Mutations in a nanobody designed against a bacterial acylphosphatase

Target, bacterial acylphosphatase: MAADRAATHLILHGRVQGVFYRDWTVETARGLGLTGWVRNLPNGTVEAQLEGDEGAVAQMIEEMRDGPPRASVDRIERRDTEPQGFDSFARR

Starting nanobody, numbered sequentially along the chain: QVQLQESGGGLEQAGDSLRLSCAASGLTFIPPKMGWFRQAPGKEREFVAYIRSSDGSTYYTNSVKGRFTISRDNAKNTVYLQMNSLKPEDTAVYYCARFLGEGDDVSESRVLYWGQGTQVTVSS

Modelled complex:
Amino acid sequence: MAADRAATHLILHGRVQGVFYRDWTVETARGLGLTGWVRNLPNGTVEAQLEGDEGAVAQMIEEMRDGPPRASVDRIERRDTEPQGFDSFARR
Amino acid sequence: QVQLQESGGGLEQAGDSLRLSCAASGLTFIPPKMGWFRQAPGKEREFVAYIRSSDGSTYYTNSVKGRFTISRDNAKNTVYLQMNSLKPEDTAVYYCARFLGEGDDVSESRVLYWGQGTQVTVSS
Repeated sequence: MAADRAATHLILHGRVQGVFYRDWTVETARGLGLTGWVRNLPNGTVEAQLEGDEGAVAQMIEEMRDGPPRASVDRIERRDTEPQGFDSFARR
Repeated sequence: QVQLQESGGGLEQAGDSLRLSCAASGLTFIPPKMGWFRQAPGKEREFVAYIRSSDGSTYYTNSVKGRFTISRDNAKNTVYLQMNSLKPEDTAVYYCARFLGEGDDVSESRVLYWGQGTQVTVSS
């Protein structure tokens, strides 16, 4: 039995840089058993790729709407993708 | 909306013991590092102890080593601070803290969430 892996690409808008968003994302994604990555983009947004159990991906996205205490997330752009098979979750 | 609620504070005599509890709600996973800080009147808030979930390792500020023990009950999402051999200098508001990450840093700058605080007063 192969588990379904969901894969989702996100762009997060708002006050999301300089507020520990990437470190918080790494910790939270790992805590939910997800793989992928997160990075800052030059335009002030945060980009992430989430892969893993469909329910865990959905939960992670809900967590990311709040983010760490100092963050203010205005909008999340979501696009489902094909899984790339990451074996960890890391900052880029 | 993680919330931390301390309890167990009170008035004690020097040499007595007291156990503080910190109940966490709103958690989606076991936090990698939890800890305690304290703030005495007129002083800056200072680190007391932390515990890591990954290996159960603990770390204490020097003034409490051998007297205080931090522990956790993951099933109850609760962290404890057992304070033995209390001294008047332990008088402070004690704050539960949920750190970001599980590094060795004990700075307030790595704290994501704070509790409301519980008063501990130790008379001589």

All structures and outcomes here are computed predictions, and none has been confirmed by experiment.

1. The nanobody mutations L112I and Y113W together rank far below the starting design, which remains the reference. Leu112 and Tyr113 lie in the CDR3 loop, and both rest against target Pro69. With a β-branched isoleucine and a larger indole in their places, the nanobody has no reliable predicted position on the target. The fit around the proline may be spoiled, but neither mutation can be singled out.

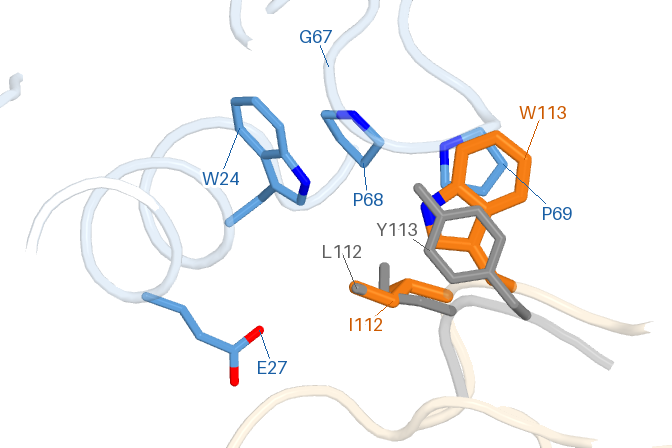
L112I and Y113W, with old side chains in gray, new ones in orange, and target Trp24, Glu27, Gly67, Pro68 and Pro69 in blue. The close-ups each come from a single predicted structure, whose polar contacts are dashed; the description keeps to bonds found in a majority of the models.

2. F99I is predicted to be strongly deleterious. Phe99, in CDR3, only grazes target Glu27, yet the isoleucine variant cannot be placed with confidence. So slight a contact does not explain the loss; the ring may instead support the conformation of its own loop.

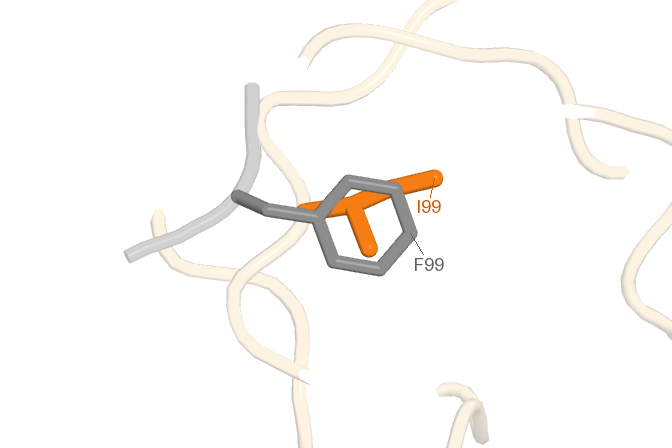
F99I overlaid on the reference pose, with no target residue near enough to be drawn.

3. The design carrying G101P and Y113I scores far below the reference. In CDR3, the backbone of Gly101 hydrogen-bonds to target Glu27, while Tyr113 meets target Pro69. The variant yields no dependable complex. Proline has no amide hydrogen to donate and isoleucine has no ring, so either mutation could be responsible.

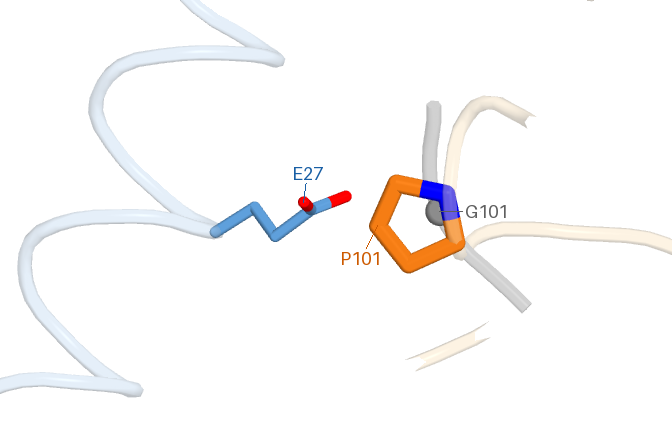
G101P overlaid on the reference pose, beside target Glu27.

4. R98P gives a much poorer predicted binder. Arg98, at the base of CDR3, forms a salt bridge with target Glu27, and with proline there the binding mode becomes uncertain. Proline both removes the positive charge and constrains the backbone, so the loss need not reflect the salt bridge alone.

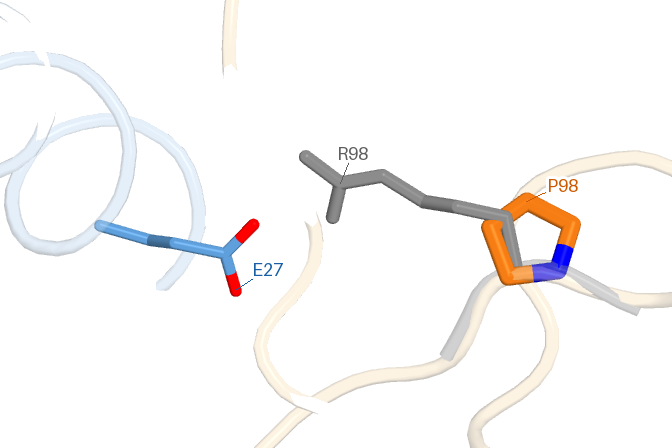
R98P overlaid on the reference pose, with target Glu27.

5. With P31F, the nanobody ranks lower than the reference. Pro31, in CDR1, has no persistent contact with the target, and the phenylalanine variant finds no convincing placement. The contacts offer no explanation, although proline may help to shape this loop.

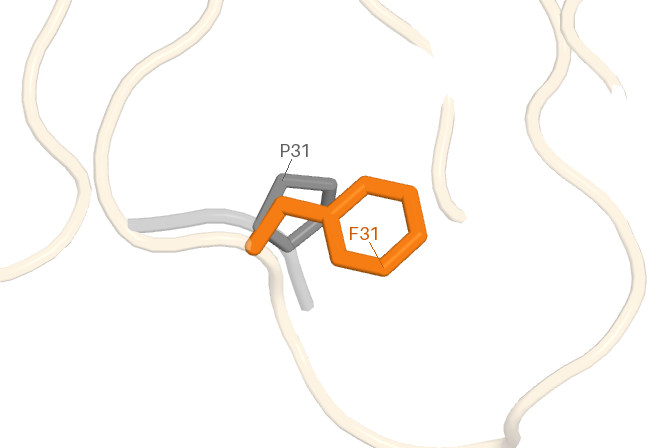
P31F, with no target residue close enough to appear.

6. T28D combined with Y113H is far inferior by the score. The nanobody's Thr28, in CDR1, lies against target Glu63, and its Tyr113 against target Pro69; the variant's position is unresolved. Aspartate would bring a negative charge beside the glutamate, and histidine would offer the proline a smaller, more polar ring. Both are plausible costs, and this design does not separate them.

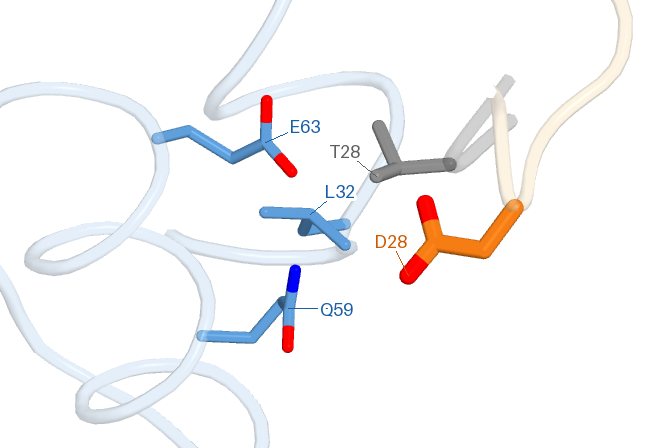
T28D overlaid on the reference pose, with target Leu32, Gln59 and Glu63.

7. L100F and L112F together rank higher, and this design becomes the reference. In CDR3, Leu100 touches target Phe20, Asp23 and Trp24, and Phe100 keeps the first two. Residue 112 leaves target Pro69 to lie against Asp23, Trp24 and Glu27 on the target helix. The whole nanobody shifts: its Tyr113 gains a hydrogen bond to target Trp24, and its Phe29 and Pro32 reach target Leu32 and Gly31, respectively. Target Glu27 loses its contact with nanobody Phe29 and its hydrogen bond from Gly101, and the salt bridge from nanobody Arg110 to target Asp23 disappears. The two broad rings may cover this partly aromatic surface well enough to outweigh those losses, though the gain belongs to the pair.

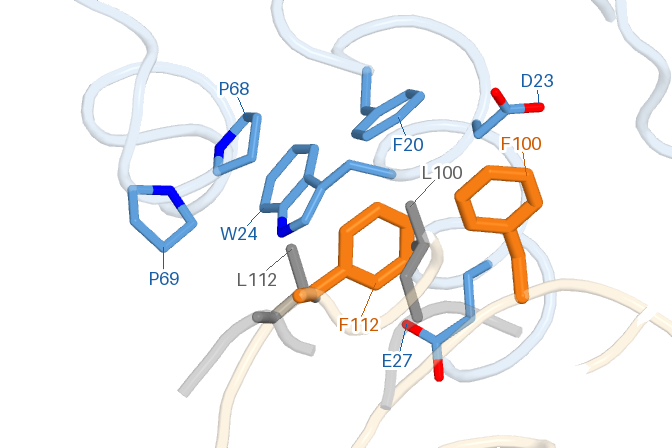
L100F and L112F among target Phe20, Asp23, Trp24, Glu27, Pro68 and Pro69.

8. F100Y scores far below the new reference. Phe100 sits against target Phe20 and Asp23, and adding a single hydroxyl leaves no trustworthy model of the complex. The site may lack room for that group, or may bury it without a well-placed hydrogen-bond partner.

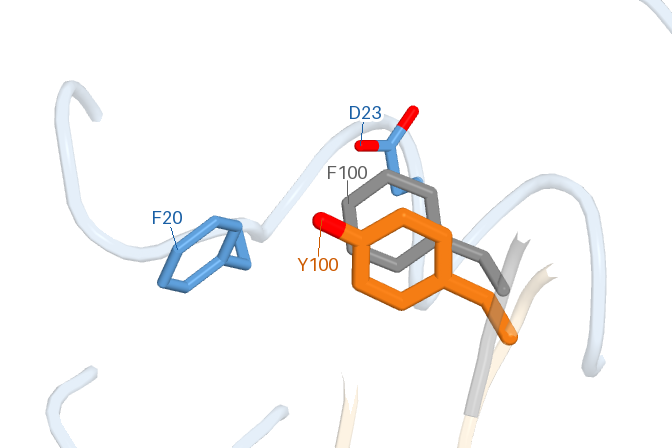
F100Y beside target Phe20 and Asp23.

9. P32H is predicted to be strongly beneficial and is carried forward. Pro32, in CDR1, touches target Glu27, Arg30 and Gly31 but cannot donate a hydrogen bond. His32 donates one to Glu27 and stays against Arg30. The glutamate also changes its salt-bridge partner from nanobody Arg98 to Lys33, and the like charge of nanobody Glu102 comes close to it. The new polar pairings probably more than offset that repulsion.

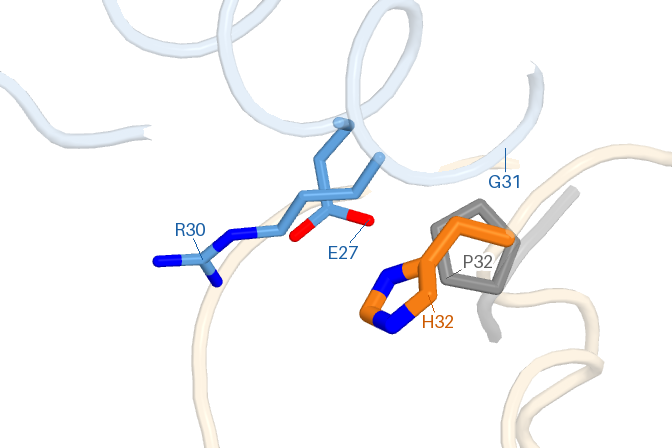
P32H with target Glu27, Arg30 and Gly31.

10. G101Y makes a much poorer predicted binder. In the current reference, nanobody Gly101 has no lasting target contact, so no lost interaction accounts for the uncertain placement of the tyrosine variant. CDR3 may need the small size or backbone freedom of glycine, which would also fit the result of design 3.

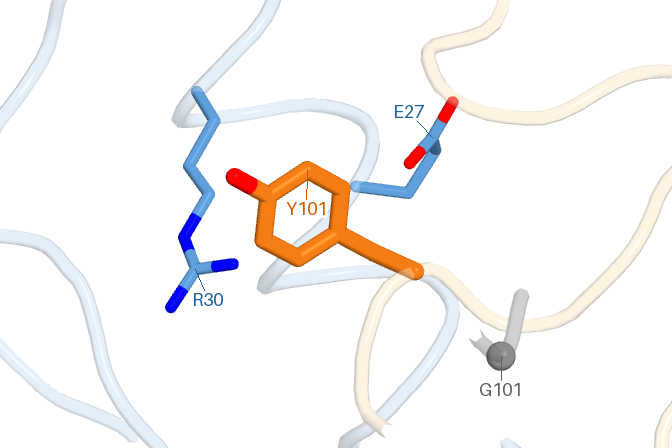
G101Y near target Glu27 and Arg30.

11. H32N scores above the reference and takes its place. Like histidine, Asn32 hydrogen-bonds to target Glu27 and touches target Arg30, but it also packs against the glutamate. Elsewhere, nanobody Phe112 trades its contact with Glu27 for one with target Pro68. The smaller amide appears to preserve the hydrogen bond while fitting the helix more closely.

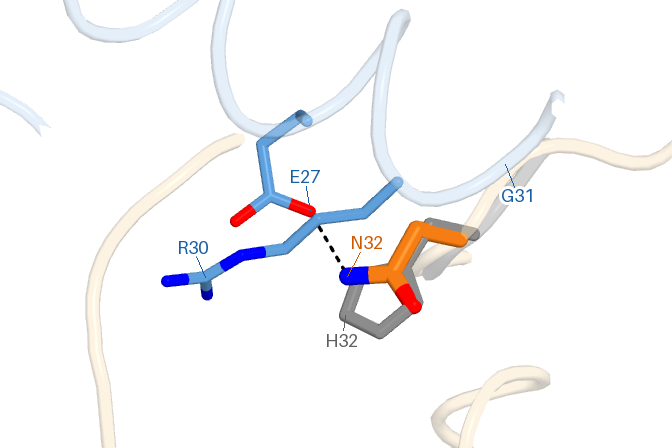
H32N with target Glu27, Arg30 and Gly31.

12. The S53W design ranks far lower. Ser53, in CDR2, makes no consistent contact, and tryptophan merely brushes target Arg30, while nanobody Arg98 gains a hydrogen bond to target Thr28. These changes do not explain the decline; the indole may be hard to accommodate at the edge of the interface.

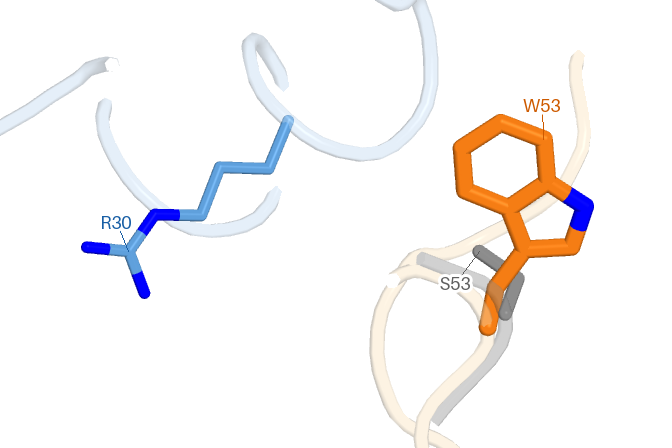
S53W near target Arg30.

13. P31V is far inferior to the reference by the score. Proline and valine alike only skim target Gly31, but their CDR1 neighbours lose contacts. Nanobody Thr28 gives up a hydrogen bond to target Gln59, and Phe29 parts from target Thr28 and Leu32, although nanobody Phe112 regains target Glu27. Taken with P31F, this suggests that Pro31 holds CDR1 in a shape that presents the adjacent residues to the target.

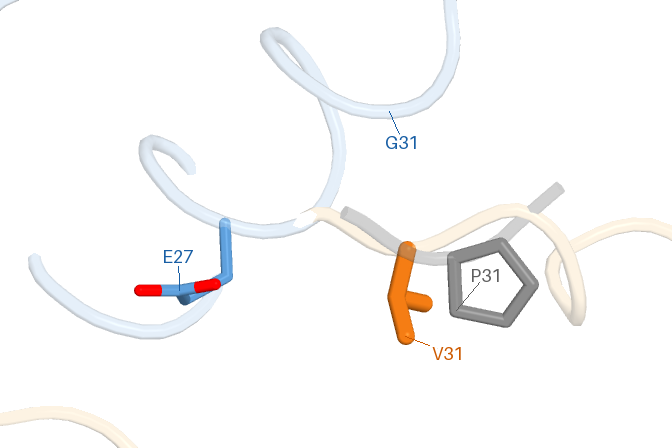
P31V with target Glu27 and Gly31.

14. K33I is predicted to be deleterious. Lys33, in CDR1, both lies against target Glu27 and pairs with its charge, whereas isoleucine keeps only the packing. Nanobody Glu102 is no longer close to that glutamate, and Arg98 gains a hydrogen bond to target Thr28, but these changes apparently fail to make up for the salt bridge.

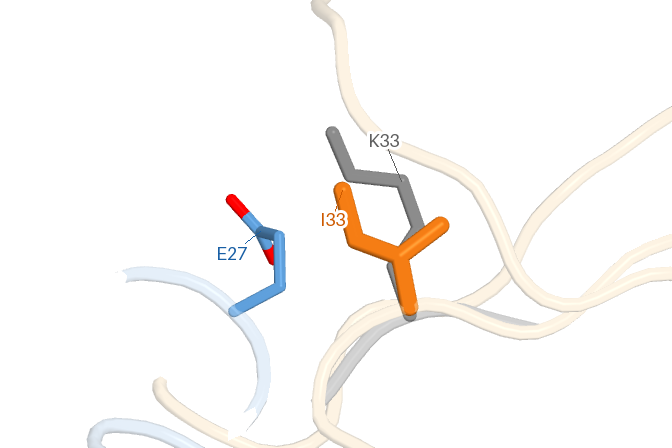
K33I beside target Glu27.

15. With Y113R, the design scores far below the reference. Nanobody Tyr113 hydrogen-bonds to target Trp24 and to the backbone of target Gly67, while resting on Pro69 in the same loop. Arginine sustains none of these contacts, and the bond from nanobody Arg98 to target Thr28 appears again without compensating. A flexible, charged chain seems unable to replace a ring that covers the proline and holds a hydroxyl in position.

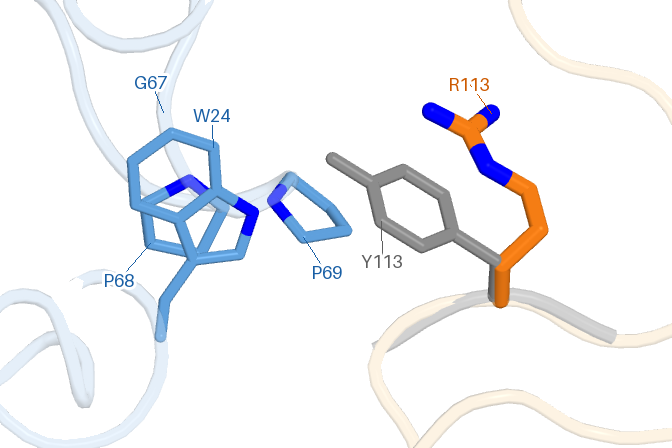
Y113R with target Trp24, Gly67, Pro68 and Pro69.

16. F100M ranks much lower. In the reference, nanobody Phe100 contacts target Phe20, Asp23 and Glu27; with methionine, no well-defined complex is predicted. Hydrophobicity alone appears insufficient, and together with F100Y this points to a need for a flat ring with a nonpolar tip.

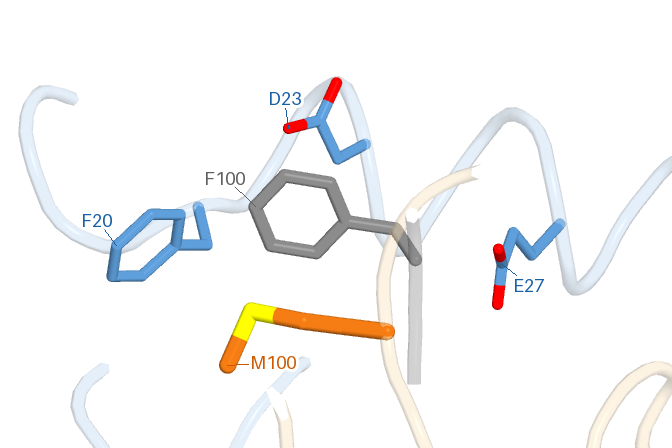
F100M with target Phe20, Asp23 and Glu27.

17. N32P and F112L, which restore two starting residues, give a far poorer predicted binder. Asn32 supplies a hydrogen bond to target Glu27 and contact with target Arg30, while Phe112 spans target Asp23, Trp24 and Pro68. Without them the nanobody cannot be positioned reliably. The result agrees with the earlier gains at position 32, but leaves the separate contribution of Phe112 unknown.

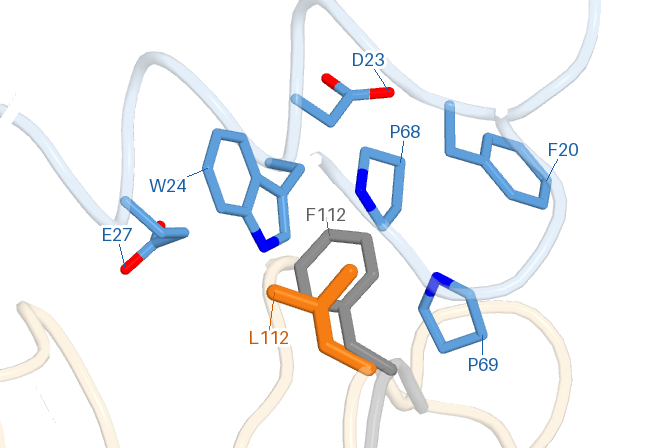
F112L overlaid on the reference pose, with target Phe20, Asp23, Trp24, Glu27, Pro68 and Pro69.

The best design overall is design 11, which carries P32N, L100F and L112F relative to the start. It ranks far higher than the starting nanobody, and its interface is predicted with confidence.

Final sequence: QVQLQESGGGLEQAGDSLRLSCAASGLTFIPNKMGWFRQAPGKEREFVAYIRSSDGSTYYTNSVKGRFTISRDNAKNTVYLQMNSLKPEDTAVYYCARFFGEGDDVSESRVFYWGQGTQVTVSS

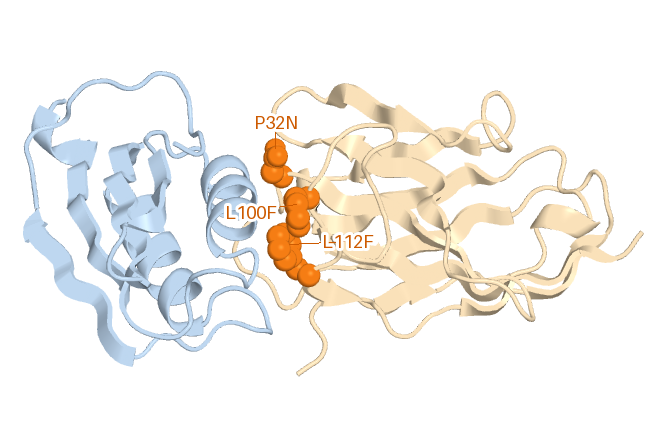
The whole final complex, with the target in pale blue, the nanobody in pale orange, and the side chains that differ from the start as orange spheres.

The predictions favor a binder that gives target Glu27 polar partners and covers the neighbouring surface with aromatic rings. In CDR1, this means a compact hydrogen-bond donor at position 32, where asparagine is the best of those tried, and a positive charge at 33. Nanobody Thr28 and Phe29 extend the interface toward target Leu32, Gln59 and Glu63. In CDR3, the favored pair is phenylalanine at 100 and 112, over target Phe20, Asp23, Trp24 and Pro68, with tyrosine at 113 to link target Trp24, Gly67 and Pro69.

The predictions argue against a hydroxyl or a flexible chain at nanobody position 100, loss of the charge at 33, and replacement of Tyr113. They also disfavor proline at 98 and a bulky ring at 53. Nanobody Pro31, Phe99 and Gly101 are best retained even though they contribute little direct contact, probably because they shape the loops that carry the interface.